The target was an EthD domain-containing protein from Chloroflexota: MIKTIALAHRKPGLTREEYSKYWLETHAPLAARLIPYVKRYVQNHFVEVPGMEYEGDGIVEMWYDDIQSWQKSRDVVMSNKELAMDAANFVKMKAGNFWVVEEHVILDKMNKK

The starting binder was a nanobody, numbered here sequentially along its chain: AVQLQASGGGFVQPGGSLRLSCAASGFTVNDSSMGWFRQAPGKEREFVSSIGPKNDVTNYADSVKGRFTISRDNSKNTVYLQMNSLRAEDTATYYCAKGFYWLHSLNVDYWGQGTQVTVSS

In silico complex, binder last:
């Protein structure tokens, strides 16, 4: 299983609150319906912490069975006009940071059983 | 090897026009998102325009909408930026970029060398 991680930036003119609301309430249902082969989709909305400055406005994580599944998903998403048009409502178009990773869970105390 | 050869820059008066070309080799431009970025001295590199693979979806920075047009000629494996109604603030080094759209951004795999555009009276 592999994971993709991307750093996102909000469209100029939006507050972080407006960006986060659109991302979660409008974009997320659309992306969940239209992105194929994804097994888990997580949005990380940045939290204000005194003394911390962040680049960007959020981090998106997606899990796939393997690199081939991700490449097929990427090709579909890359050609999807509806996703591109919706992203233009809240995302700044810029060169972004993107990683394909192997996740290793070292400790997990979130399970109660 | 991937190569992006940008050309067509130069000196132009305000209100003038230029057409930038980005000739690509080592990949097919129709299979990638292609874009133009620019950087003025002392400023960060900023997005100008992009064109998506196969479906020709285009995007523009607000500052250039209505003045600039991105296009692709698959037979020449080349991307163009037609720049009309040029202004002094368009002065920058323009970079062609190869990438893919993924999840909120154009993810750039490779940058071409820049071509200088200077707009002055």

All structures and outcomes were computed predictions, and none was tested experimentally.

The first design carried D31E in CDR1, and its predicted interaction kept about the strength of the starting binder, which remained the baseline. The aspartate had only grazed target M78, and the longer glutamate found no lasting partner for its charge.

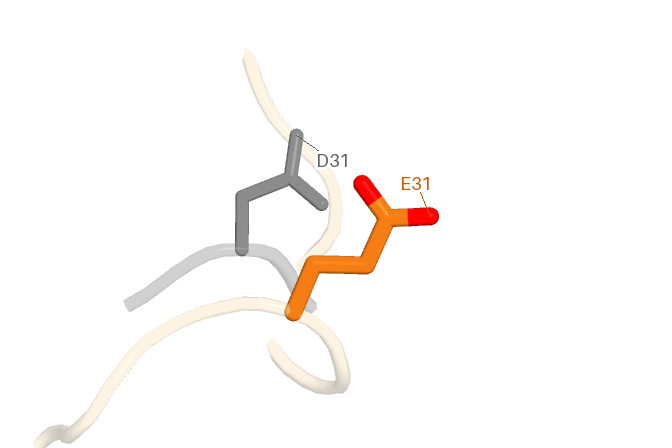
The D31E site, with the old side chain gray and the new one orange; target residues, otherwise blue, are too distant to be drawn. These views use one predicted model apiece and draw its polar contacts as dashes; the description keeps to bonds found in a majority of the models.

Carrying D31S instead, the binder was predicted to bind much like the baseline. Serine also had no stable contact with the target, although a salt bridge appeared elsewhere, between binder E44 and target K94. The charge at position 31 seemed dispensable, but the aspartate stayed.

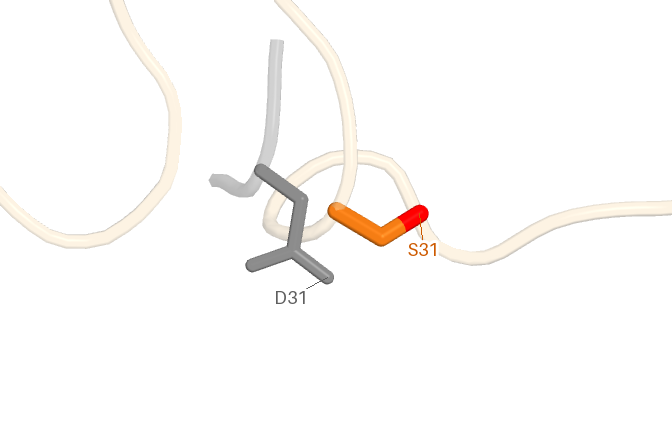
The D31S site, with no target residue near enough to be drawn.

The P53M mutant, altered in CDR2, was expected to bind about as the baseline did, and was not kept. Methionine lay against target M78 as proline had, exchanging one nonpolar contact for another. Binder N55 gained a hydrogen bond to the M78 backbone and binder N59 met target M93, while binder F100 lost target W70.

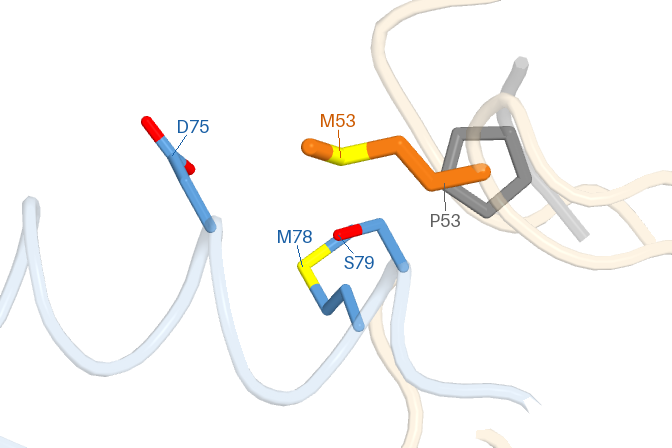
P53M beside target D75, M78 and S79.

Introduced into CDR3, L106Q severely impaired predicted binding. The leucine had made main-chain hydrogen bonds with the backbone of target K94 and G96, whereas the variant could not be placed reliably. Glutamine has the same backbone groups, so I suspect that this pairing depended on a hydrophobic side chain to seat it.

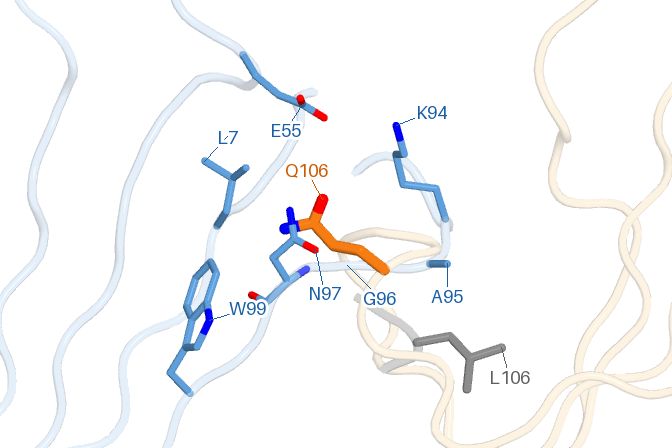
L106Q laid onto the baseline pose, near target L7, E55, K94 to N97 and W99.

N55L, in CDR2, probably left the binder holding the target far less tightly. The asparagine had rested against target S79 and K81 and hydrogen-bonded to the S79 backbone. A leucine side chain cannot make that bond, which may be why no convincing complex emerged.

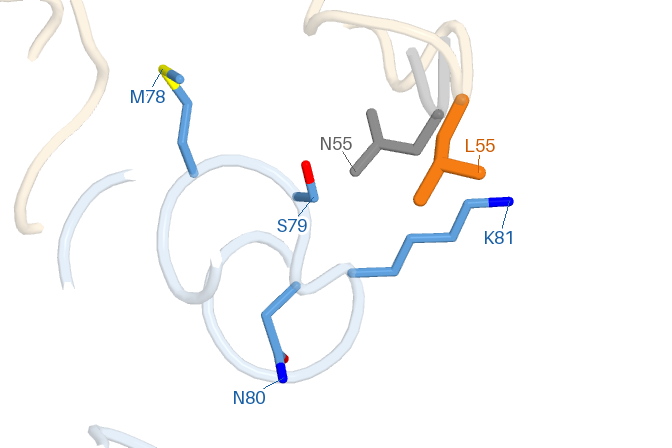
N55L superimposed on the baseline pose, with target M78, S79, N80 and K81.

The modelled interaction of the CDR3 variant Y101S gained strength over the baseline, and this design took its place. Tyrosine had leaned on target M93, while serine only brushed M93 and M78. Elsewhere, binder V57 reached target A84 and binder D62 reached target P12, although binder N55 lost its bond to target S79 and binder L103 left target V60 and M62. Since serine itself contributed so little contact, removing the bulky ring may have let the rest of the binder settle more comfortably.

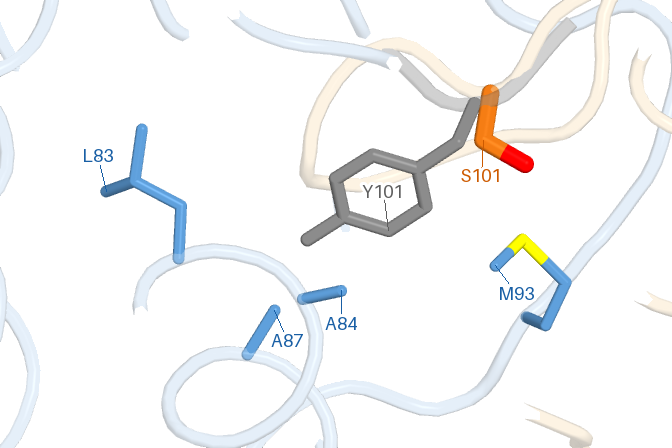
Y101S with target L83, A84, A87 and M93.

With N55Y, the binder was predicted to bind far worse than this new baseline. The asparagine had by now been bonded to the backbone of target M78 and lying against K81; with tyrosine, no dependable binding mode was found. As with leucine, the result suggested that this spot called for a compact polar group able to reach the target's main chain.

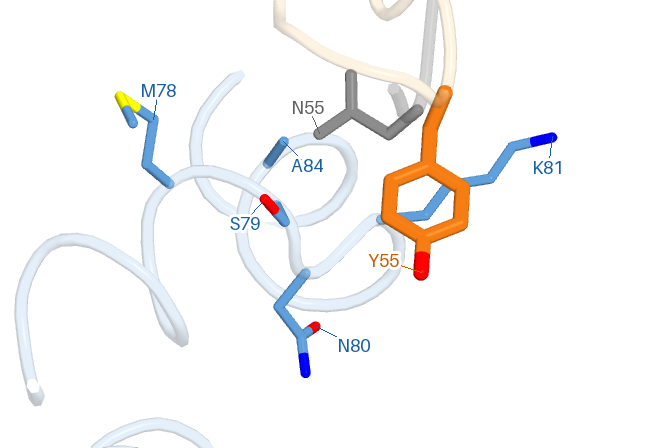
N55Y laid onto the baseline pose, with target M78 to K81 and A84.

The D31M mutant was expected to bind far less avidly than the baseline. Its position on the target was uncertain, even though the aspartate had merely skimmed target M78. Glutamate and serine had been tolerated in the starting binder, so a preference for polarity was possible, but the contacts did not explain so large a loss.

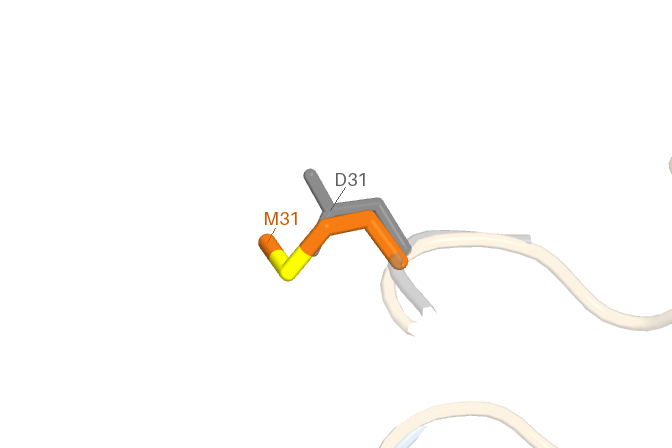
D31M on the baseline pose, with no target residue within drawing distance.

Placed in CDR3 of this binder, F100W had essentially no effect on computed binding, and phenylalanine stayed. Both rings touched target W70, R74, M78 and F98, a patch whose aromatic and long flexible side chains suit a flat partner. Binder S105 gained a hydrogen bond to the target G96 backbone, and binder W102 traded target Y64 for I35.

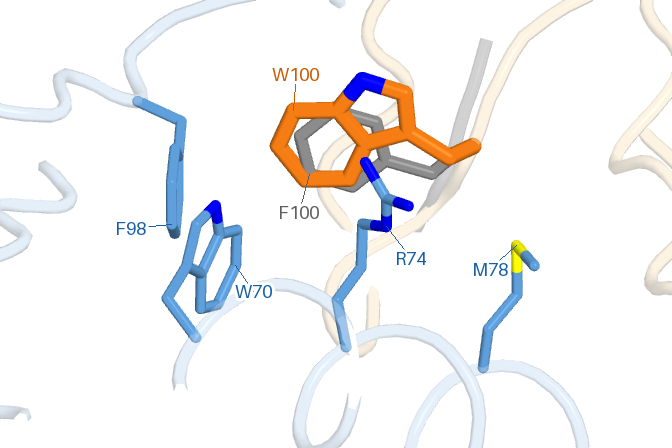
F100W among target W70, R74, M78 and F98.

L103F, also in CDR3, probably left binding about as tight as before, and was not retained. Leucine had contacted target I35 and V77, whereas phenylalanine met A8 and W23. One set of hydrophobic neighbours was apparently worth about as much as the other.

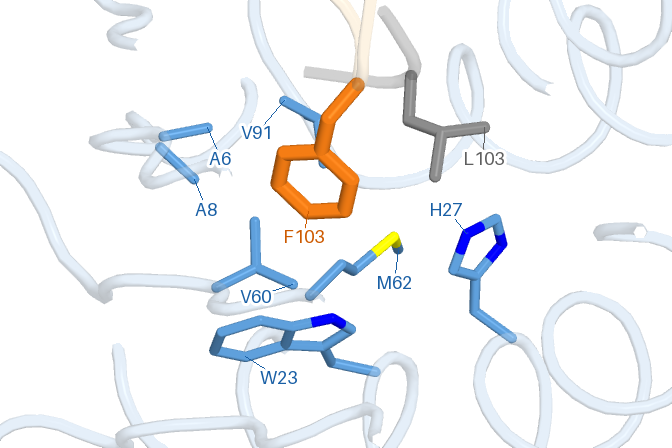
L103F with target A6, A8, W23, H27, V60, M62 and V91.

The predicted interaction of the N107F variant roughly matched the baseline, which was kept. This CDR3 asparagine had touched target F98, and the ring extended that contact to A6, G96 and N97. Binder F47 and L103 also gained contacts, but binder N55, D62 and W102 lost target K81, P12 and Y64, respectively, perhaps cancelling the benefit.

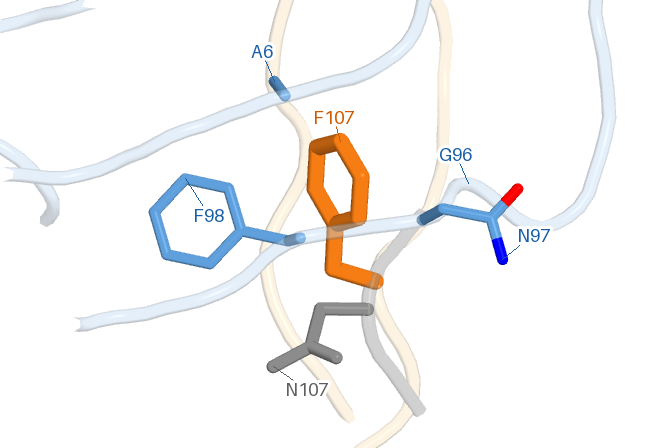
N107F against target A6, G96, N97 and F98.

Carrying P53Y, the binder bound worse than the baseline in the prediction. Tyrosine preserved proline's contact with target M78 and added D75 and S79, so lost packing was no explanation. Methionine had earlier been tolerated, which pointed to an awkward fit for the large, rigid ring more than to a need for proline.

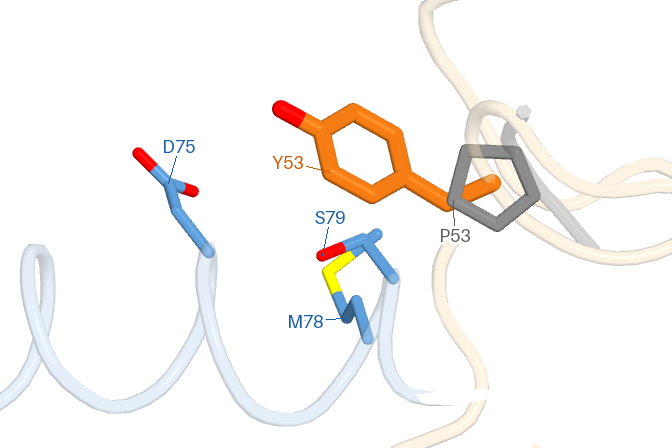
P53Y beside target D75, M78 and S79.

The CDR3 mutant H104F was expected to bind more avidly, and became the baseline. Histidine had sat among target A8, W23, F90 and V91. Phenylalanine kept F90 and V91, exchanged the others for A87, and formed a main-chain hydrogen bond with the target K94 backbone. A nonpolar ring plausibly suited these greasy surroundings better than an imidazole, which is costly to bury without hydrogen-bond partners. Nearby, binder W102 left target S73 and bonded to T4, and binder L103 regained target V60; farther off, binder D62 lost target P12.

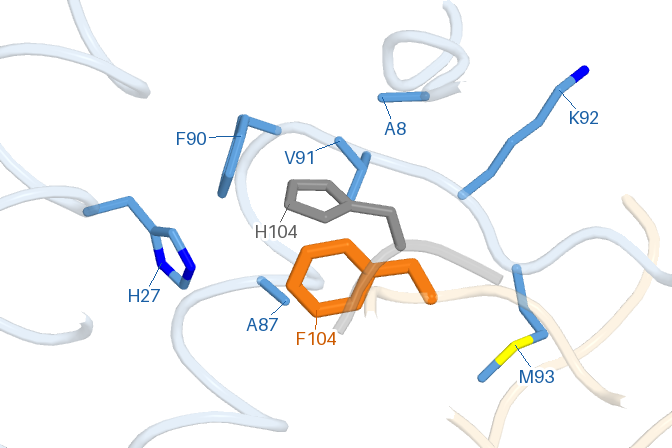
H104F with target A8, H27, A87 and F90 to M93.

Introducing S50A into CDR2 made no appreciable difference to predicted binding, so serine remained. It had scarcely reached target M93, and alanine made no persistent contact, although binder V57 picked up target M85. The hydroxyl seemed to matter little.

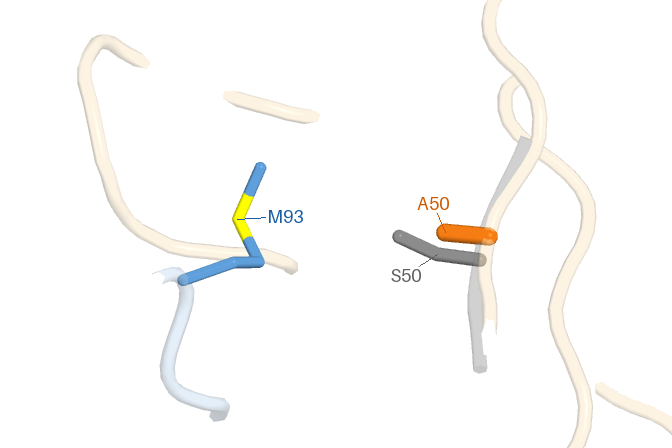
S50A near target M93.

F100W, tried again with binder S101 and F104 both in place, probably left the binder gripping the target more tightly, and was carried forward. The indole had the same target neighbours as the phenyl ring: W70, R74, M78 and F98. The differences lay further along CDR3, where L103 gained target V77 and L83, F104 gained target A6, and W102 gave up target T4 and Y64. Because this replacement had been neutral before H104F, the larger ring's value appeared to depend on how the rest of the loop was seated.

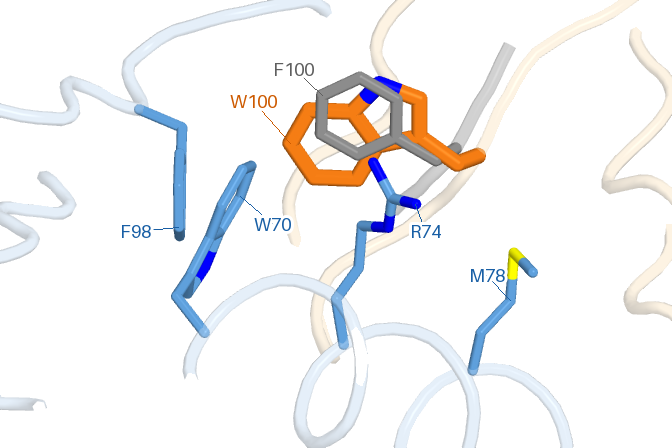
F100W surrounded by target W70, R74, M78 and F98.

The computed interaction of the V57I variant lost strength against the baseline. This CDR2 valine had touched target K81 and A84, while isoleucine retained only K81. The extra carbon may have prevented a close fit against the target helix.

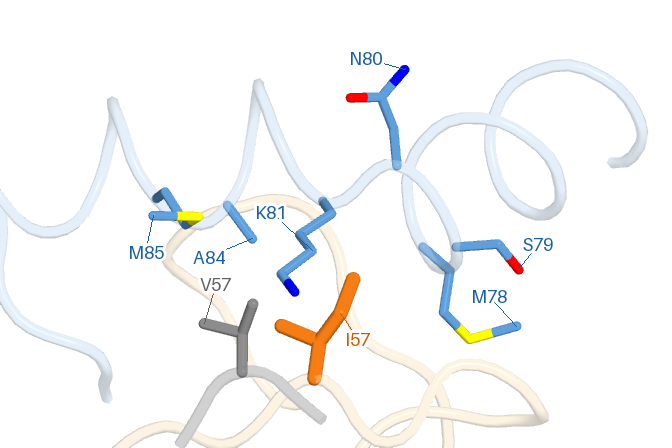
V57I alongside target M78 to K81, A84 and M85.

With S105M in CDR3, the binder was predicted to bind far worse than the baseline. Serine had hydrogen-bonded to the backbone of target G96 while touching F98. Methionine spread over target A6, G96, N97 and F98 but could not supply that bond. Binder F104 also lost its backbone bond to target K94, and binder L106 lost target M93, suggesting that the added bulk disturbed the pairing of the two loops.

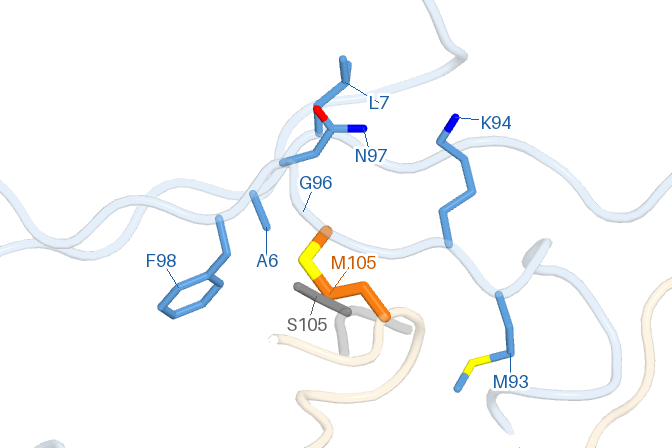
S105M with target A6, L7, M93, K94 and G96 to F98.

The L106F mutant was expected to bind more avidly than the baseline, and replaced it. Like leucine, phenylalanine rested on target M93 and kept the backbone bonds to K94 and G96, while binder F104 additionally reached target L7. Aromatic rings pair well with methionine, and a broader hydrophobic face may have steadied this segment, consistent with the earlier result for polar glutamine.

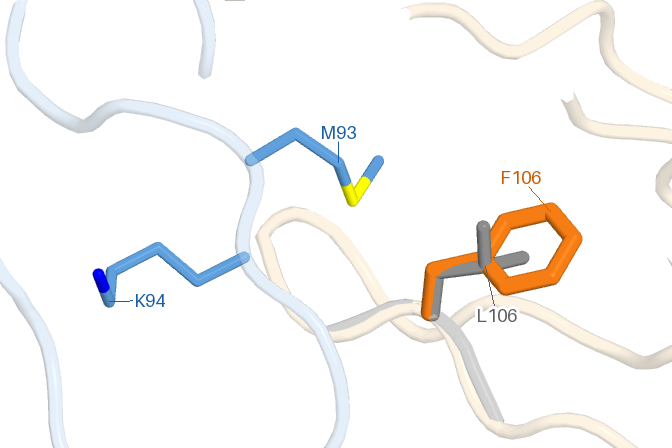
L106F beside target M93 and K94.

When introduced into this binder, F104V impaired predicted binding. Valine preserved the backbone bond to target K94 and the contacts with A8 and V91, but no longer reached A6, L7 or V60. Binder W102 also shifted from target A6 and V60 toward I35, S73 and R74. Taken with histidine, this suggested that the site rewarded size as well as hydrophobicity.

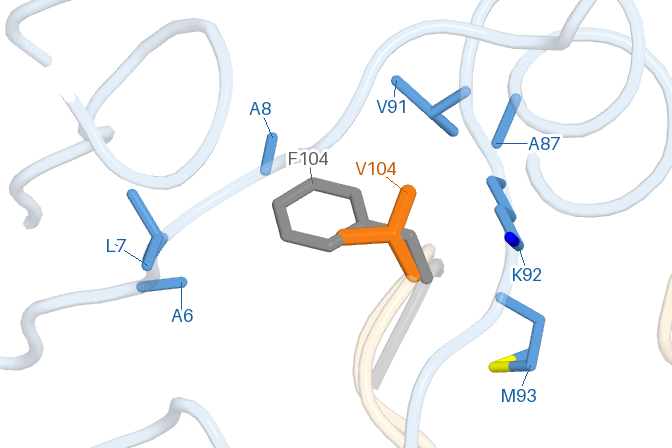
F104V with target A6 to A8, A87 and V91 to M93.

The best design overall combined F100W, Y101S, H104F and L106F, had a confidently modelled interface, and was predicted to bind far better than the start: AVQLQASGGGFVQPGGSLRLSCAASGFTVNDSSMGWFRQAPGKEREFVSSIGPKNDVTNYADSVKGRFTISRDNSKNTVYLQMNSLRAEDTATYYCAKGWSWLFSFNVDYWGQGTQVTVSS

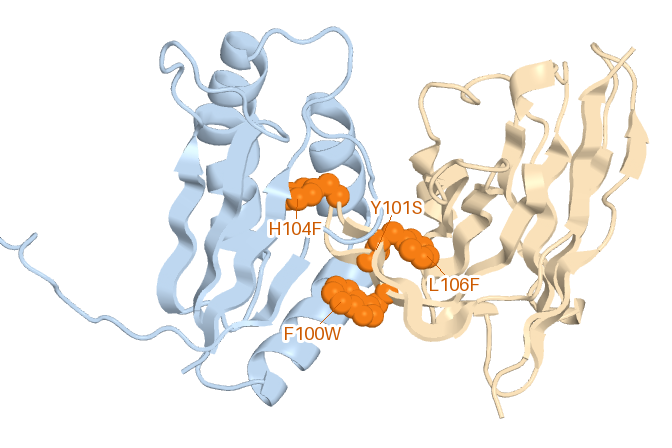
The whole final complex, with the target pale blue, the binder pale orange and the side chains that differ from the start as orange spheres.

Against this target, the predictions favored a binder whose CDR3 combined hydrophobic packing with backbone pairing. They preferred tryptophan at binder position 100, against target W70, R74, M78 and F98, once position 104 held a large nonpolar ring, which finally lay against target A6, L7, A8, V60 and V91. Between them, binder W102 covered target A6, V60, M62, V77 and F98, and binder L103 met target V77, L83 and A87. The main chain of binder F104 and F106 paired with the target loop at K94 and G96, with F106 resting on target M93. Small residues mattered among these large ones: serine outperformed tyrosine at binder position 101, and at 105 it supplied a hydrogen bond to target G96.

In CDR2, the predictions favored compact side chains, with N55 bonding to the backbone of target M78, P53 touching that same residue, and V57 fitting against target K81 and A84. They disfavored extra bulk at binder positions 55, 57 and 105, tyrosine at 53, methionine at 31, a small side chain at 104 and polar glutamine at 106. A wider spread of contacts did not by itself strengthen predicted binding; the ring replacements that helped were those that left the hydrogen bonds to the target's backbone intact.